# Substitutions in a minibinder against N-(5'-phosphoribosyl)anthranilate isomerase

The starting design is a 71-residue helical minibinder that sits against loops and strands of a bacterial N-(5'-phosphoribosyl)anthranilate isomerase.

Starting design: MATAKERLQYRLDDDELERLAEAAIARVRARGPGLTRDQIAAIVAEVLLEADRASDSILIDLTQYVRERLA

Target: MTQVKICGITNLNDAQVAVEAGADMIGLNFYPPSPRYVTLEQAKTIVEYLPPEVLAVGVFVNETAETMMHVADVSGVKKVQLHGDEAPSVCAALSLPVIKVFRFTEHVRPEMMADYTTVDAFFVEGFNEKLYGGSGTVADWQHVATLHDYGRIILAGGLTPDNVQQAIRVVQPYAVDVASGVEASPGHKDPQKVRAFVQRAKAAI

Here is the predicted structure of the unmutated complex.
Amino acid sequence: MTQVKICGITNLNDAQVAVEAGADMIGLNFYPPSPRYVTLEQAKTIVEYLPPEVLAVGVFVNETAETMMHVADVSGVKKVQLHGDEAPSVCAALSLPVIKVFRFTEHVRPEMMADYTTVDAFFVEGFNEKLYGGSGTVADWQHVATLHDYGRIILAGGLTPDNVQQAIRVVQPYAVDVASGVEASPGHKDPQKVRAFVQRAKAAI
Amino acid sequence: MATAKERLQYRLDDDELERLAEAAIARVRARGPGLTRDQIAAIVAEVLLEADRASDSILIDLTQYVRERLA
């Protein structure tokens, strides 16, 4: 069954909505410029609420391994997601499971995933933001579906309650990730969209 | 670097990409020299919120592109 990550949780109410909907992971964003940013105190409060079956994932952009481990120790997150240009050595220096984000271009090629031998999963995004409106979306997901030999795939980027079932059928990912696709506004979840997203992702075959 | 612009071109058409970048550059320049990476990113975030483009991936990549343009 496909795992579901709800990213950009900023408060207890949205964490409760995600947990009650059946999310397997939540994302807590430690990148201060993000509208989804949480402080260490906010993150600690949210993590202390979570039942043991729901994992908190800390999201970082180009931070040192030392800083990321300090934030993880204080906040209690159990995985880290590296959303910047972090090298394989930064991933290898972390003592928690690592999700490494890839956004492919002419110069950032899938073969580079092979250098990231220590990561727990690869987070692949960018397809749906360019292709909103449906043009080429299935073809982009078909490309992602070729990447399973590199490791576990978290499919992200432009997922919504309306497209997540098709995305899962095409890609067959380890997990799906959603942030803005279930928001009422940046950093604030729409409870009905969260419930629909999780229900439809869990129902997909 | 060409990588940041390329990541953005998969998500934004060229006209929108340059409009957002120029808006951010103008604000950075108006604040004067010596802004940190995070201060530039905060300006980019303001521009993206106003444009209804509050994606964290666009924020990350546009910040890098703006920094490259300013360098």

On binder helix 4, L59 and I60 rest against target Y31, while D56, S57 and D61 make polar contacts. Helix 1 lies beside target R103, T105 and H107, and helix 3 meets target P33 and P186. All structures and binding effects here are model predictions, and experiments might show otherwise. Each design modifies the incumbent, the best binder so far.

1. A41G removes a helix 3 methyl group that rests on target P33. As a result, predicted affinity increases greatly, and this design becomes the incumbent. G41 only grazes P33, but binder R37 gains hydrogen bonds to the backbone of target V61 and N62 and a salt bridge with target E63. Losing the methyl may let the helix settle where R37 can reach that loop.

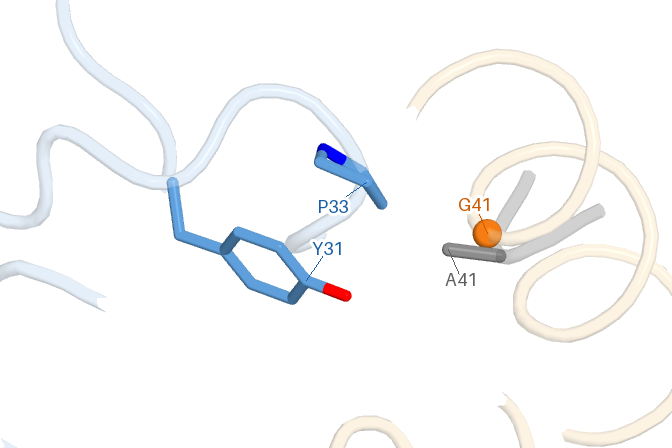
A41G beside target Y31 and P33, with the old side chain gray, the new one orange and target residues blue. Each close-up shows one of several predicted models, with close polar atoms joined by dashes; a bond that most other predictions lack is treated as absent in the text.

2. R37E reverses the charge facing target E63, and S57A removes a hydroxyl bonded to target H83 and E125. Under this pair, predicted affinity goes down sharply. E37 has no lasting contact, and A57 only brushes E125. Charge repulsion and lost hydrogen bonds could both contribute.

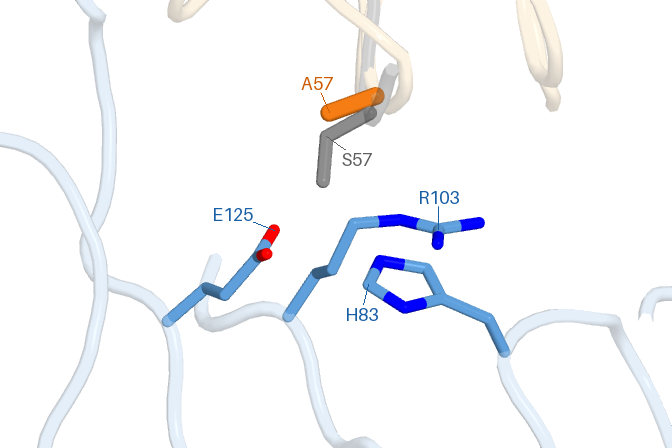
S57A with target H83, R103 and E125.

3. R7M replaces a helix 1 arginine that pairs with target D85 and lies against R103 and T105, while T63L alters a helix 4 residue grazing target Y31. The predicted consequence is much worse binding. M7 keeps the packing without the salt bridge, and L63 stays marginal. Binder R37 loses its bonds to the target, which may matter more, though neither substitution can be singled out.

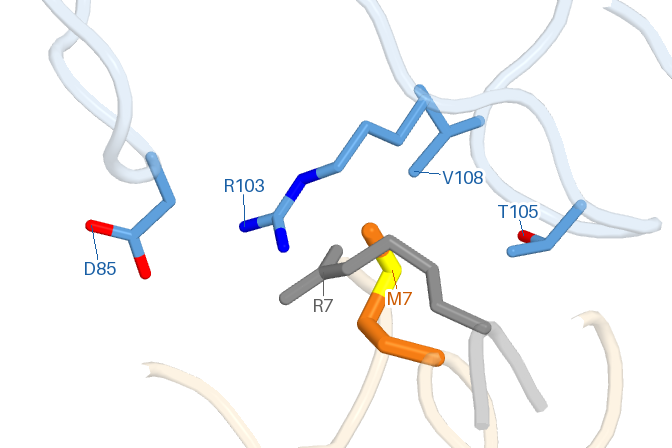
R7M with target D85, R103, T105 and V108.

4. T3Y enlarges a helix 1 residue that skims target V108, and E6N shortens one hydrogen-bonded to target T105 and H107. For binding, the pair is predicted to be neutral, and the incumbent stays. Y3 lies against H107 and V108, while N6 keeps only T105. Gain and loss may cancel, or both may be minor.

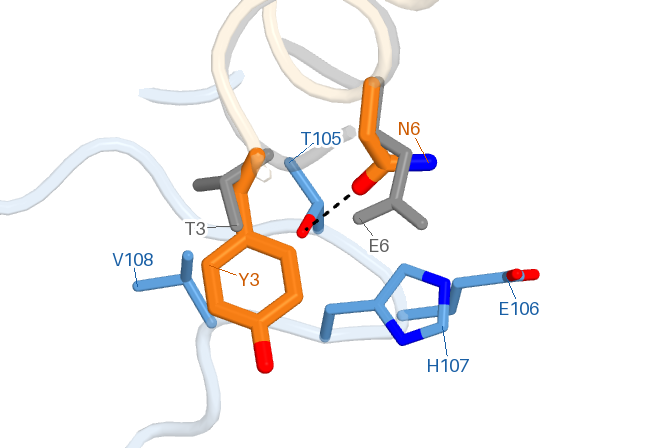
T3Y and E6N with target T105, E106, H107 and V108.

5. A45V adds bulk on helix 3, where alanine hardly reaches target P33. Our model suggests that it hinders recognition of the target. V45 meets target P35, but binder R37 loses its bond to target N62. A branched, nonpolar side chain may nudge the helix out of place.

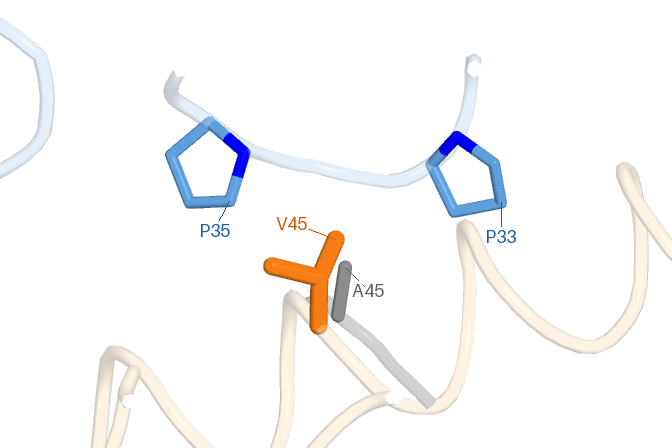
A45V with target P33 and P35.

6. Y10E replaces a helix 1 ring lying on target F127 and N128, and S55Y enlarges a loop residue grazing target R36. As a result, predicted affinity decreases steeply. Y55 reaches target S180, but E10 makes only glancing contacts, and binder S57 loses both hydrogen bonds. Lost aromatic packing or a displaced helix 4 could be responsible.

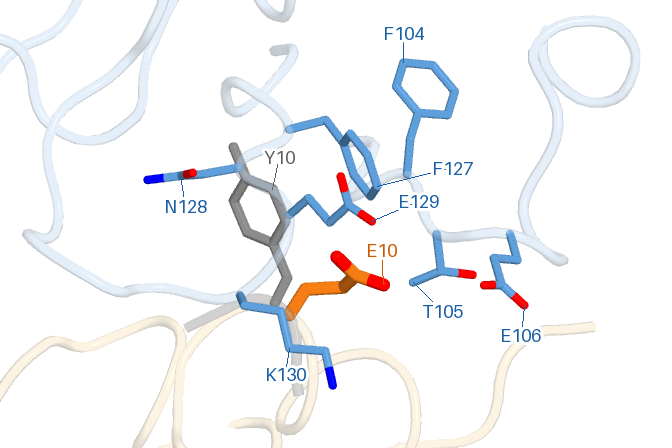
Y10E with target F104 to E106 and F127 to K130.

7. L59N puts an amide where a helix 4 leucine covers target Y31, P33 and S34. Under this substitution, computed affinity goes far down. N59 hydrogen-bonds to Y31 but gives up the packing, suggesting that these rings need a nonpolar partner.

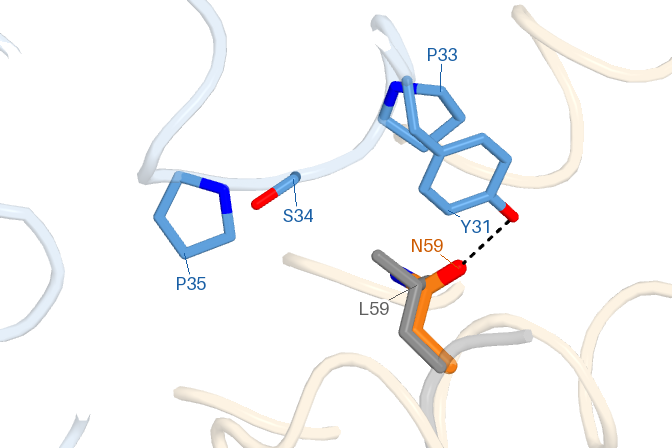
L59N with target Y31, P33, S34 and P35.

8. A45N places an amide at the helix 3 position skimming target P33. The predicted consequence is that binding holds, so the incumbent stays. N45 bonds to the P33 backbone and binder R37 keeps its contacts, although binder E6 leaves target T105. The site seems to accept a larger residue that can pair with the backbone.

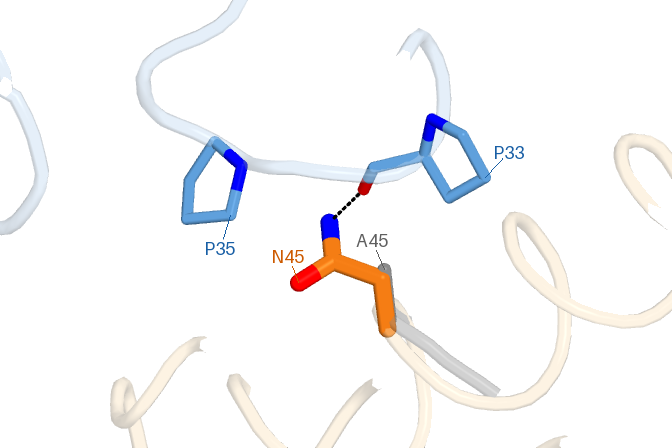
A45N with target P33 and P35.

9. R7P puts proline in helix 1, replacing the arginine that contacts target D85, R103 and T105. For binding, it is predicted to be neutral and is not kept. The pose shifts, P7 makes no stable contact, and binder Y10 settles on target G157 and G158. The new packing may offset the losses.

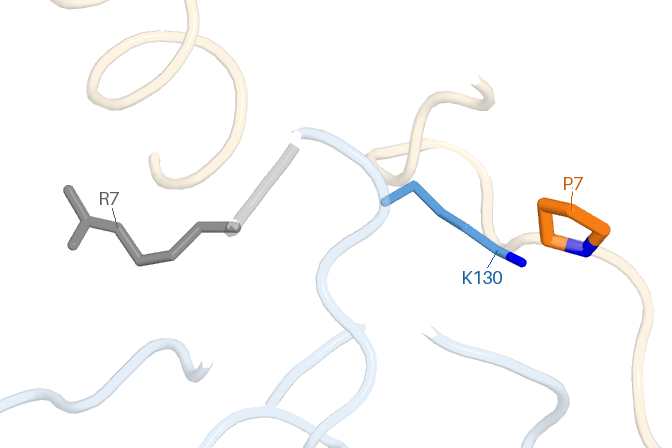
R7P with target K130, the old binder laid onto the new pose.

10. R7V swaps the same arginine, the partner of target D85, for a short nonpolar residue. Our model suggests that recognition is essentially unaffected, and the incumbent stays. V7 still lies against target R103 and T105, so the salt bridge appears dispensable.

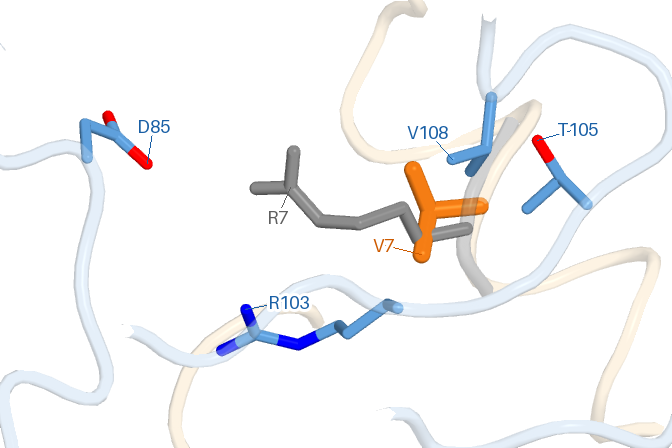
R7V with target D85, R103, T105 and V108.

11. D61W replaces the helix 4 aspartate paired with target R103. Predicted affinity holds, and the substitution is not kept. W61 rests on R103 in a shifted pose, where binder Y10 reaches target G158 and S180. Packing against the arginine may compensate for the lost charge pair.

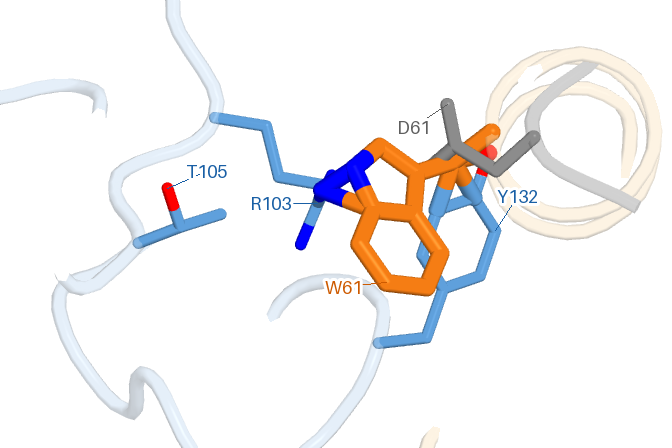
D61W with target R103, T105 and Y132.

12. L59M exchanges the leucine on target Y31, P33 and S34 for a more flexible nonpolar residue. Under this substitution, predicted affinity goes down sharply. M59 touches the same three residues, while binder R37 loses its bond to target N62. The contacts explain little of so large a drop, and leucine's exact shape may matter.

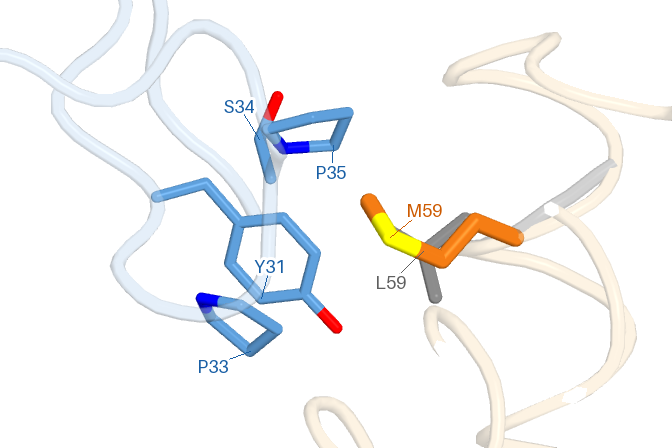
L59M with target Y31, P33, S34 and P35.

13. D38A trims a helix 3 residue lying against target P32 and P33. In the prediction, binding worsens greatly. A38 scarcely reaches P33, and neighboring R37 loses its bonds to target V61, N62 and E63. The aspartate probably helps position that arginine.

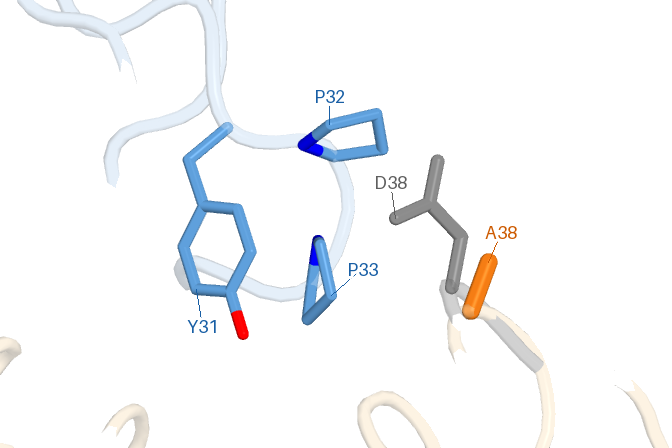
D38A with target Y31, P32 and P33.

14. A4V changes a helix 1 residue with no stable contact. A54S adds a hydroxyl to a loop residue that rests on target P186 and bonds through its backbone to target R36. For binding, the pair is predicted to be beneficial, and both join A41G in the new incumbent. S54 keeps those contacts and adds a hydrogen bond to R36, while V4 stays off the interface. That bond is a plausible cause, though neither substitution is tested alone.

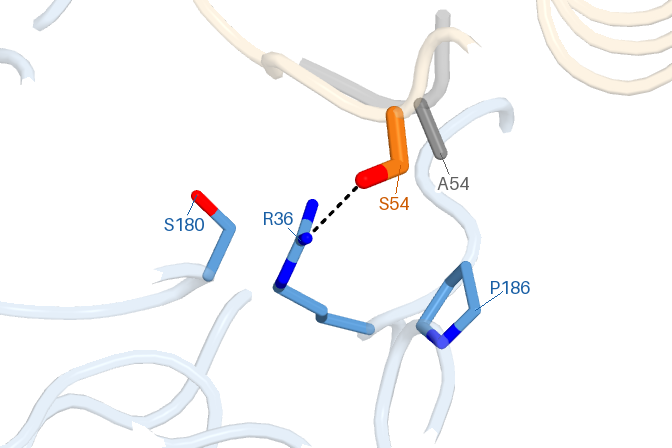
A54S with target R36, S180 and P186.

15. R11A removes a helix 1 arginine paired with target E125 and E129. Our model suggests little effect on recognition, and the incumbent stays. A11 merely brushes target N128 and K130. The salt bridges may barely repay the cost of taking their charges out of water.

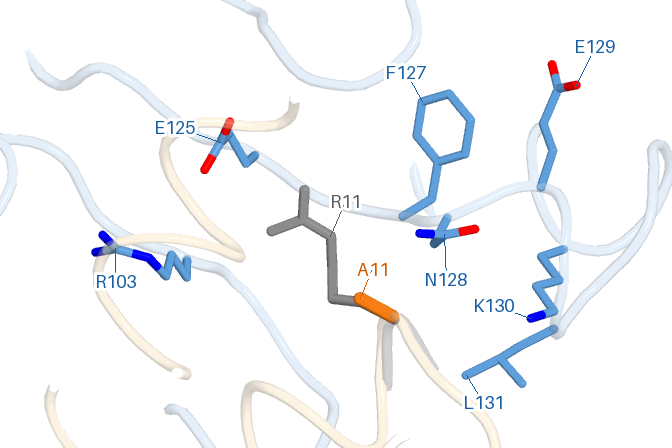
R11A with target R103, E125 and F127 to L131.

16. D56R reverses a helix 4 charge that pairs with target R36 and bonds to N29 and S34. I60L reshapes the residue set against target Y31, V61 and H83. As a result, predicted affinity decreases greatly. The binder cannot be placed reliably, so its new contacts are unknown. Repulsion from R36 is plausible, but the leucine may also contribute.

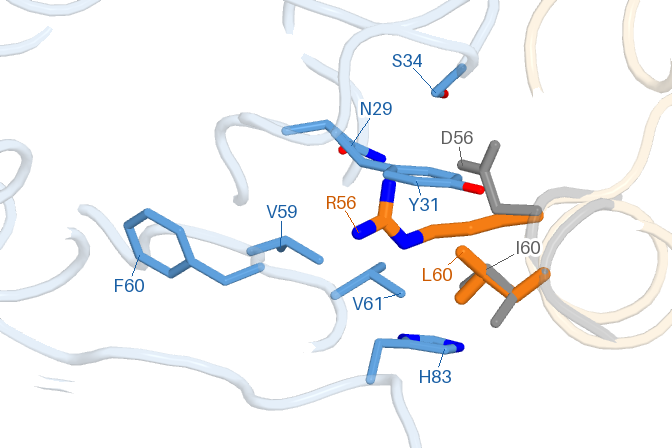
D56R and I60L laid onto the earlier design's pose, with target N29, Y31, S34, V61 and H83.

17. Y10E removes a tyrosine that now lies on target T105 and E106 and bonds to D140, while D61N neutralizes the partner of target R103. Under this pair, computed affinity goes far down. Both new residues make only faint contact, and binder S57 loses its bond to target H83. Since design 11 tolerates losing the charge at 61 and design 6 shares Y10E, the missing ring is the likelier cause.

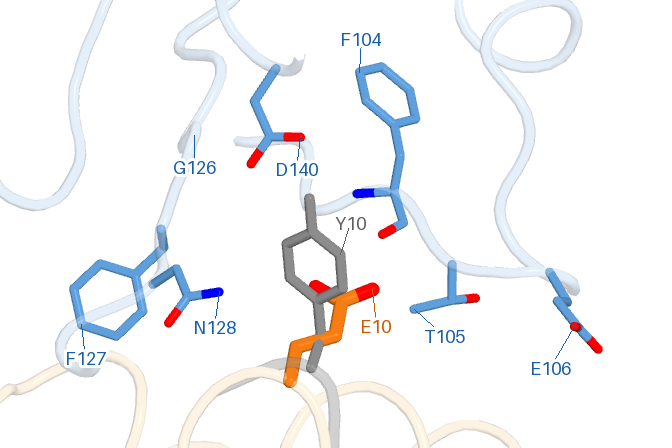
Y10E with target T105, E106, F127, N128 and D140.

18. E6Q neutralizes a helix 1 residue that now only skims target T105 and H107, and E22D shortens a helix 2 residue with no lasting contact. The predicted consequence is that binding holds, and neither is kept. Q6 rests on H107 and D22 stays free of the target, suggesting that both positions are peripheral.

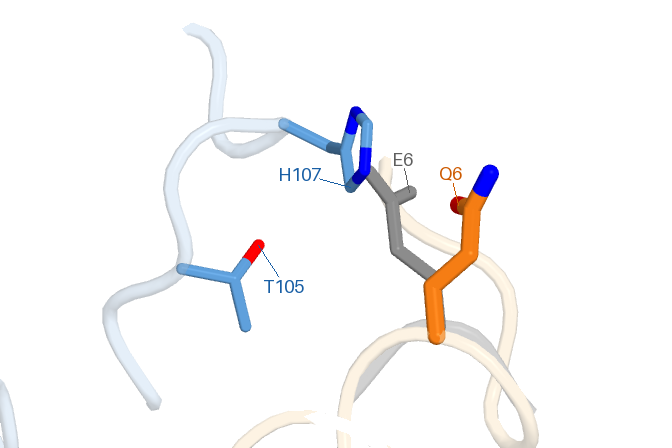
E6Q with target T105 and H107.

The best overall is design 14, which carries A4V, A41G and A54S. Its interface is modelled with confidence, and it is predicted to bind far better than the start.

Final design: MATVKERLQYRLDDDELERLAEAAIARVRARGPGLTRDQIGAIVAEVLLEADRSSDSILIDLTQYVRERLA

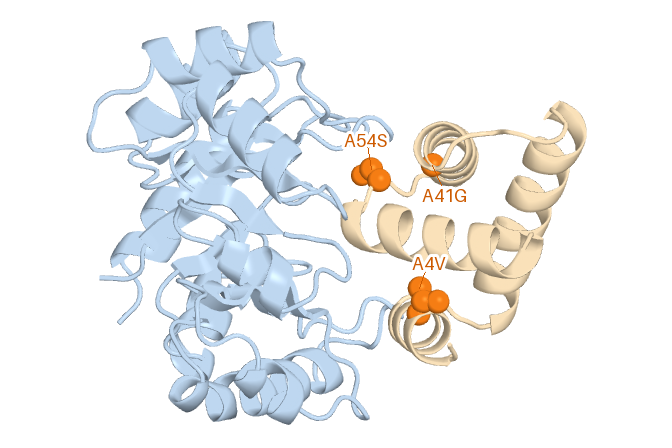
The final complex, with the target pale blue, the binder pale orange and the side chains that differ from the start as orange spheres.

The predictions favor an interface carried by binder helices 3 and 4. On helix 3, they favor glycine at 41, aspartate at 38 against target P32 and P33, and arginine at 37 reaching target V61 to E63. On helix 4, they favor leucine at 59 over both asparagine and methionine.

Paired substitutions give less certain support to binder D56 and S54 beside target R36, S57 between target H83 and E125, and I60 against target Y31. The same caution applies to keeping tyrosine at binder position 10.

Binder positions 3, 6, 7, 11 and 61 accept at least some changes, and the salt bridges at 7, 11 and 61 each appear dispensable. The predictions disfavor valine at 45 and the designs with glutamate at 10 or a reversed charge at 37 or 56. Most designs predicted to bind worse also loosen binder R37's hold on the target, even when the substitution lies elsewhere.